Q: The target is a bacterial protein of the glyoxalase/bleomycin resistance protein/dioxygenase family.

Target sequence: MSTFFINHVAISVQDVAVSIAFYQKVFGLTEIENTASVSPTRWLALGDSKQLHLIPRPGETVITNKAVHLALATADLASFISHLKNLDIDYADWRGTPTKDYVRNDGIQQVYFQDPDGYWIEINDDA

Starting minibinder, 65 residues: MPPAELRDEMAEIIRRRAEENPDYSEAQFGNLVFIAESRLGRPLTDDERAAVREAVRRERARLAQ

In silico complex, binder last:
């Protein structure tokens, strides 16, 4: 029987400085040292020893799909939504209704928004 | 950078990304603010934020034609 755990998520970004600013300001992530190589890939800590790797690919536009998203959980979704509003970041429910959150059948609330390259992020209160 | 130049640069970013990624939403005003603030190295002024909003409005109007 194999045992596997999420280690990191890697995304290609057009401007790594923009992405760093976004993830740090929106989520408060700490930049950590890229210990894997001398590449220009920059790393952010996601907590619990997990990592977000930002791979600079200037001039390359990624094709995104909302069904492929990074989901993060927070104990206080209402405060996070206020934070998004203060940053003028548009959020929506799964269907795309602006400024609305989605309540699942199990009572979990969630919102969706995109990062600067268009990658989808879900934030929910399943923490 | 003058607000009109910022507006035009942000509109070009929207146009390129929307052309290449159908999933890219014009309602990403806040993300364009991040791009603009990173480029300028400081928070945007009210006039600059208005310029970014105008870029979003311009691109939505262009796509609706």
């Amino acid at each position: 029987m194999s045992t596997f755990f999420i280690n990191h998520v890697a995304i290609s970004v057009q401007d790594v400085a923009v992405s760093i600013a976004f993830y740090q300001k929106v989520f408060g992530l700490t930049e950590i040292e890229n210990t894997a190589s001398v590449s220009p890939t920059r790393w952010l800590a996601l907590g619990d020893s997990k990592q977000l790797h930002l791979i600079p690919r200037p001039g390359e536009t990624v094709i995104t799909n909302k069904a492929v998203h990074l989901a993060l959980a927070t104990a206080d979704l209402a405060s996070f939504i206020s934070h998004l509003k203060n940053l003028d970041i548009d959020y929506a429910d799964w269907r795309g209704t602006p400024t609305k959150d989605y309540v699942r059948n199990d009572g979990i609330q969630q919102v969706y928004f995109q990062d600067p390259d268009g990658y989808w992020i879900e934030i929910n209160d399943d923490a | 950078m003058p607000p009109a130049e910022l507006r035009d640069e942000m509109a070009e970013i929207i146009r390129r990304r929307a052309e290449e990624n159908p999933d890219y939403s014009e309602a990403q005003f806040g993300n364009l603010v991040f791009i603009a603030e990173s480029r300028l190295g400081r928070p945007l002024t009210d006039d600059e934020r208005a310029a970014v909003r105008e870029a979003v409005r311009r691109e939505r109007a262009r796509l609706a034609q």

What does the site look like?

A: It includes a helical face of the target around V18 and F22, a loop from T61 to K66, another around D88, and a strand-and-turn stretch from Q114 to W120. All structures and outcomes here are computed, not measured, and real binding may differ.

Q: Binder loop residue N21 hydrogen-bonds to target V62 and T64 and rests against I63. How does N21S affect recognition?

A: Predicted recognition suffers, and the variant has no reliable placement. Serine is probably too short to reproduce the amide's bonds to the target loop. The start remains the running best.

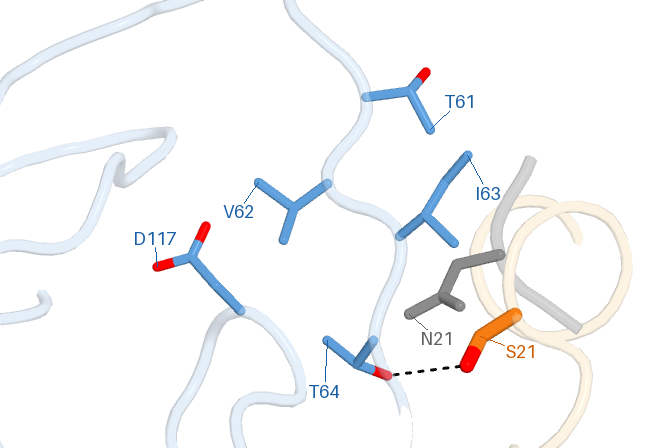
N21S near target V62, I63 and T64, with the old side chain gray, the new one orange and target residues blue. These views use one predicted model apiece and draw its polar contacts as dashes; the discussion ignores those that don't recur across predictions.

Q: True or false: with A27P/N31Y/S38F, the binder falls behind the running best.

A: Loop residue A27 has no stable contact; in helix 3, N31 bonds to target Q114's backbone and touches P116, while S38 grazes target A17 and V18. True, it is predicted to bind less well. Its position is uncertain, so contacts cannot single out a cause.

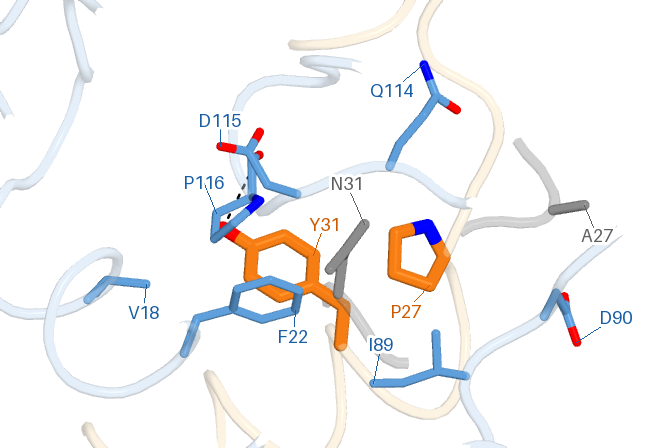
N31Y and A27P near target F22, D90, Q114 and P116.

Q: What's R17H/F29H/N31L likely to do to binding?

A: R17 in helix 1 bonds to target P116's backbone, F29 in helix 3 leans on target D88, and N31 bonds to target Q114. The edits are expected to diminish binding greatly. No clear pose emerges; lost hydrogen bonds to the target backbone may contribute.

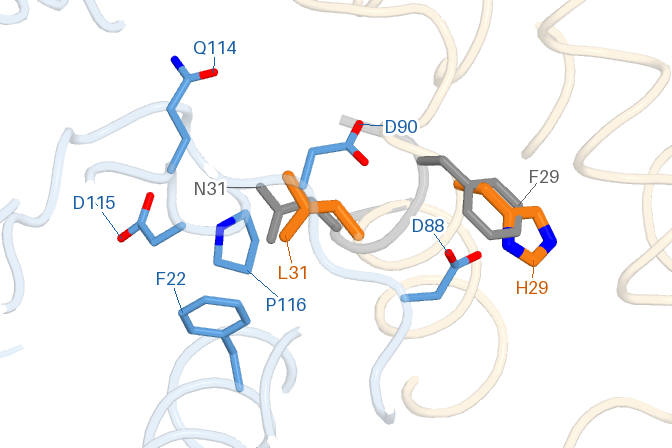
N31L and F29H near target D88, Q114 and P116.

Q: I wonder how R17A/D23N/A27F affects recognition.

A: Besides R17's bond to target P116 and the unengaged A27, this alters D23 in helix 2, which bonds to target T64, N65, Q114 and W120. Modelled recognition suffers, without a dependable pose. Removing either charged side chain could be responsible, as could the added ring.

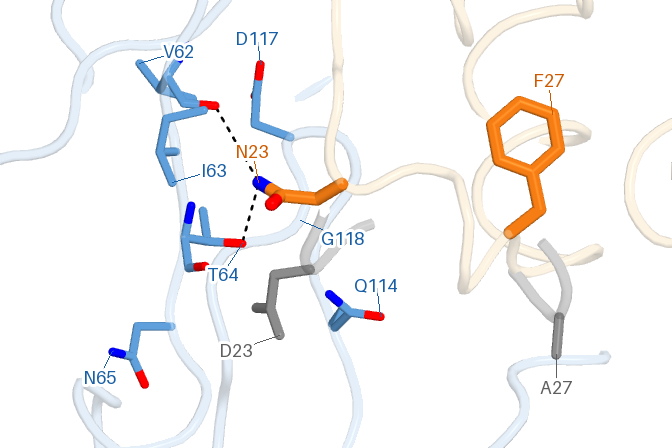
D23N and A27F near target T64, N65 and Q114.

Q: Binder S38 only brushes target A17 and V18. True or false: S38K weakens predicted binding.

A: False; it is predicted to bind better. K38 lies against target D15 and V18 and forms a salt bridge with D15. Lysine seems to suit both, offering a hydrocarbon stem to the valine and a positive tip to the aspartate. This becomes the running best.

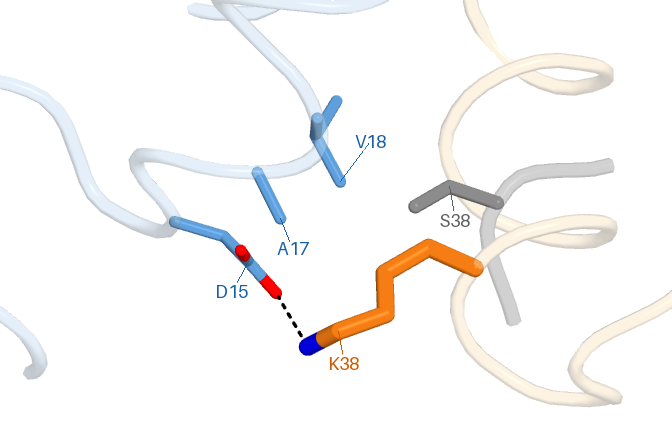
S38K near target D15, A17 and V18.

Q: What's S25L/F29K/N31V likely to do?

A: S25 in helix 2 and N31 both bond to target Q114, and F29 touches target D88. Binding is expected to fall sharply. The model cannot place this variant reliably, but leucine and valine side chains cannot hydrogen-bond, which may matter around Q114.

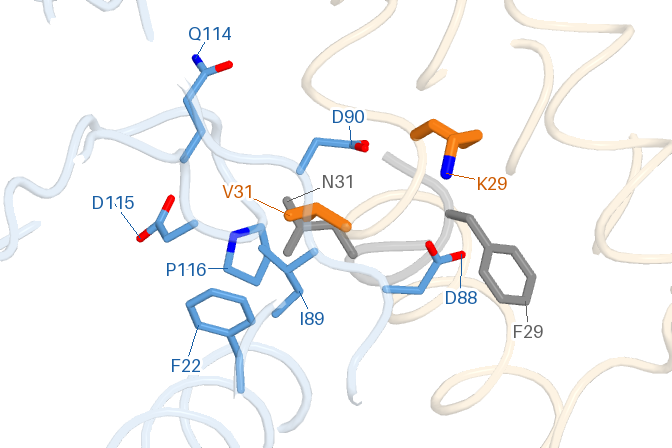
N31V and F29K near target D88, Q114 and P116.

Q: How does recognition respond to E20T/F34E/R49D?

A: E20 in helix 1 touches target T61, F34 in helix 3 nestles against target A21, F22 and K25, and R49 in helix 4 pairs with target D88. Predicted recognition suffers badly, leaving the pose unresolved. Putting acids at a largely nonpolar patch and near an aspartate could both be costly.

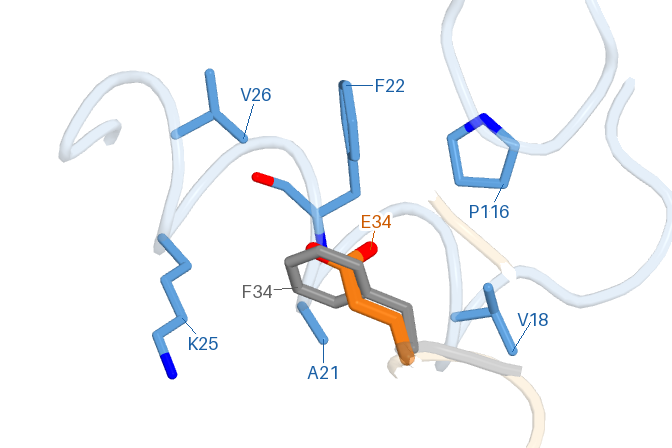
F34E, overlaid on the earlier design's pose, near target A21, F22 and K25.

Q: True or false: Y24N/I35V/K38E is predicted to bind less well than the running best.

A: Y24 in helix 2 skims the target turn around D117, I35 in helix 3 grazes target V18, and K38 pairs with target D15. True, by a wide predicted margin. No trustworthy pose results; repulsion between binder E38 and target D15 is one plausible contributor.

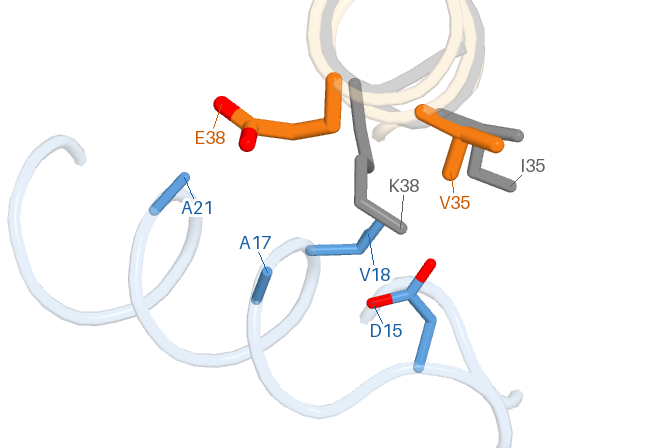
K38E and I35V, overlaid on the earlier design's pose, near target D15 and V18.

Q: What should N21W/Q28R/G30W do to binding?

A: N21 holds the target loop at T64, loop residue Q28 bonds to target D90, and G30 in helix 3 meets target D88 backbone to backbone. The edits diminish predicted binding severely. Placement is uncertain, though tryptophan may be too bulky for either close approach.

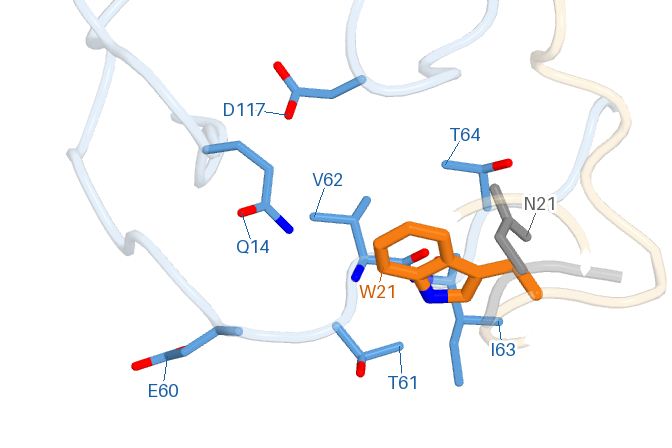
N21W, overlaid on the earlier design's pose, near target V62, I63 and T64.

Q: Binder F34 sits against target A21, F22 and K25. I wonder what F34V alone does to recognition.

A: Recognition suffers greatly in the prediction, with no settled pose. Valine is also hydrophobic, so the patch apparently needs the reach and broad surface of the ring.

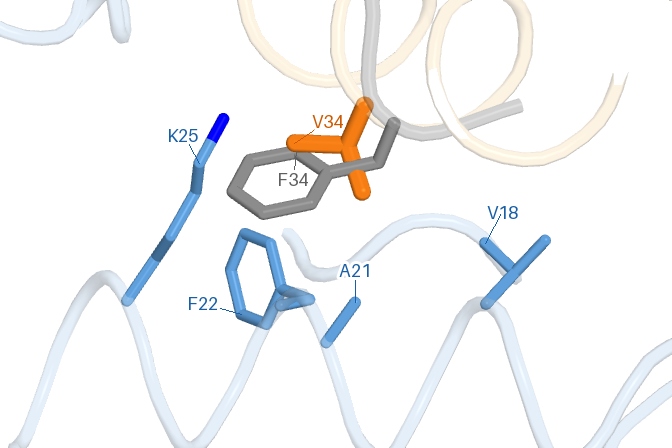
F34V near target V18, A21, F22 and K25.

Q: True or false: N21M/Y24R/R60Y loses ground to the running best.

A: N21 bonds to target T64, Y24 lightly contacts the target turn, and R60 in helix 4 forms a salt bridge with target D90. True, computed binding is much poorer. Without a credible pose, the missing amide and salt bridge are only possible explanations.

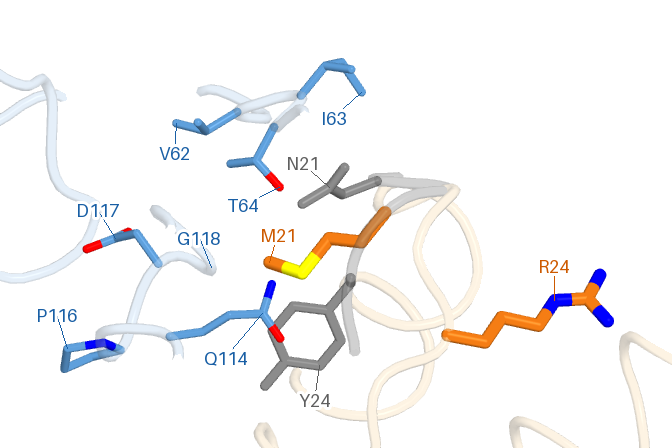
N21M and Y24R near target V62, T64 and D117.

Q: Binder F29 leans on target D88. What's F29V likely to do?

A: It is expected to enhance binding. V29 still touches target D88, so the ring seems unnecessary, although the contacts don't explain the gain. F29V joins S38K in the running best.

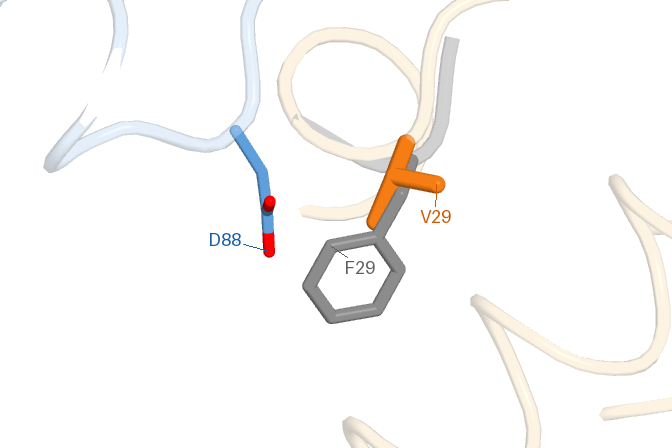
F29V beside target D88.

Q: Binder I35 rests on target V18. What is the effect of I35Y on recognition?

A: Predicted recognition suffers heavily. Yet Y35 keeps target V18, reaches P116 and bonds to its backbone. Binder R17 gains links to target Q14 and D117, and binder N31 meets target F22, while binder E20 loses target T61. These contacts don't account for the drop; perhaps the larger ring strains the fit.

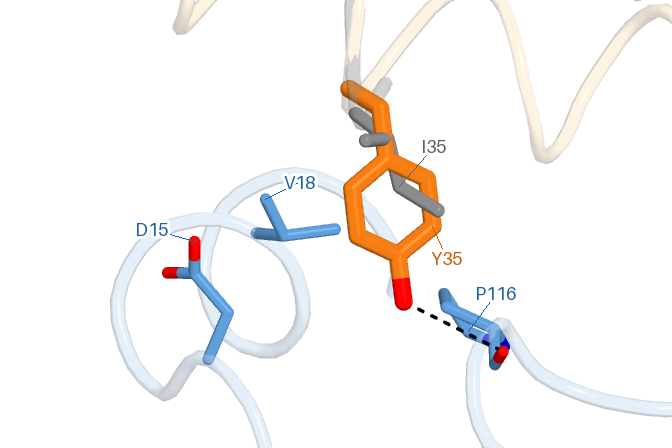
I35Y near target D15, V18 and P116.

Q: True or false: E26N/P43E/D46P is expected to weaken binding.

A: E26 in helix 2 just reaches target Q114, while loop residue P43 and helix 4's D46 have no lasting target contact. False; modelled binding improves. N26 hydrogen-bonds to target Q114, and binder Y24 gains a bond to target P116's backbone. E43 and P46 remain unengaged but might influence the fold, so no single edit earns the credit. All three enter the running best.

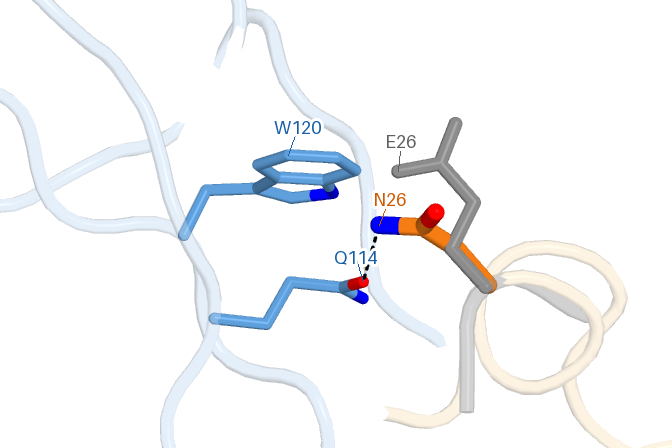
E26N near target Q114 and W120.

Q: What's Y24N/N31Y/K38S likely to do?

A: Y24 bonds to target P116 and covers D117 and G118, N31 bonds to the backbone of target Q114 and D115, and K38 pairs with target D15. Predicted binding drops steeply. N24 keeps the P116 bond but loses D117; Y31 keeps the Q114 bond and meets target F22 but loses D115 and P116; S38 gives up the salt bridge. Undoing S38K probably explains part of the decline.

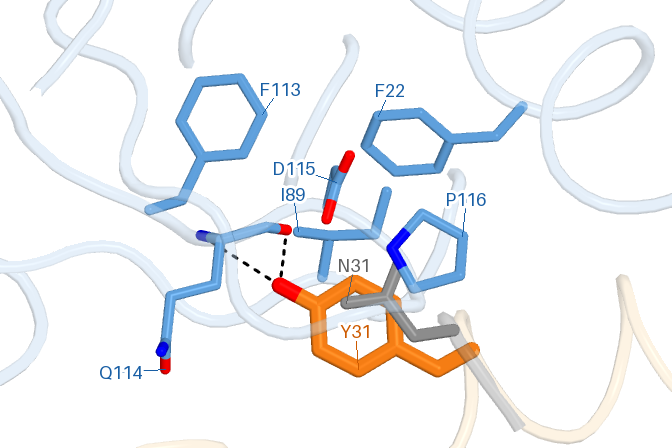
N31Y near target F22, Q114, D115 and P116.

Q: Binder D23 now bonds to target T64 and W120, and through its backbone to Q114. How does D23Q affect recognition?

A: Recognition is expected to suffer. Q23 keeps the W120 and Q114 bonds and reaches target N65 and K66, but drops T64, while binder Y24 loses its bond to target P116. The longer, neutral side chain seems a poorer fit between loop and strand.

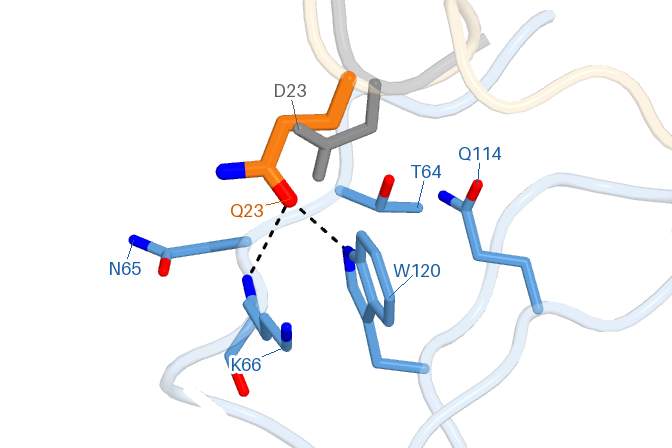
D23Q near target T64, N65, K66 and W120.

Q: True or false: D23L, replacing that same link to target T64 and W120, is predicted to bind less well than the running best.

A: True, far less well in the model. L23 holds no stable contact, and binder N21 loses part of its grip on the target loop, although binder S25 and N26 gain contacts with target Q114. Alongside D23Q, this suggests that both polarity and short reach matter here.

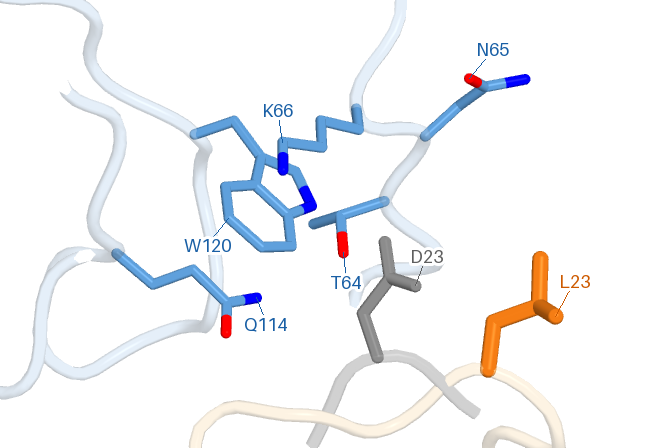
D23L near target T64, Q114 and W120.

Q: Which design is best overall?

A: The one carrying E26N/F29V/S38K/P43E/D46P, which is predicted to be far better than the start and has a confidently modelled interface.

Final sequence: MPPAELRDEMAEIIRRRAEENPDYSNAQVGNLVFIAEKRLGRELTPDERAAVREAVRRERARLAQ

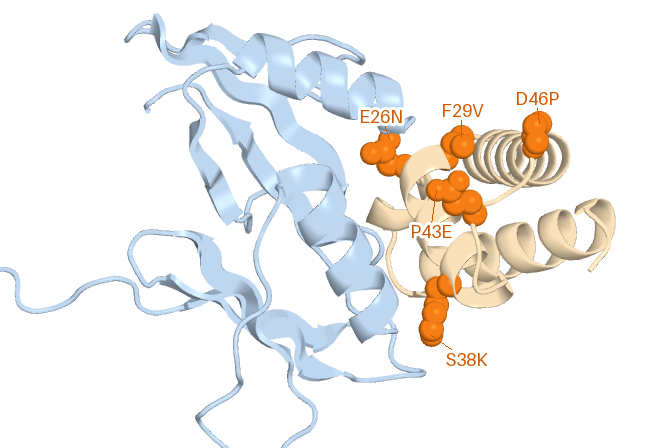
The final complex, with the target pale blue, the binder pale orange and side chains that differ from the start as orange spheres.

Q: What does this target want from a binder?

A: The predictions favor precisely sized polar groups facing the target's loop and strands: binder N21 for target V62 and T64, and binder D23 for target T64 and W120. Binder R17, Y24, N26 and N31 bond along target Q114 to P116, though no variant isolates their roles. On the helical face, the predictions favor an aromatic ring at binder position 34 and a long, positive side chain at 38 for target D15. Target D88 is met by the binder's compact V29, the backbone of G30 and the charge of R53.

The predictions argue against shortening binder N21 or F34, making D23 longer and neutral or nonpolar, and enlarging I35 to tyrosine, even though that adds contacts.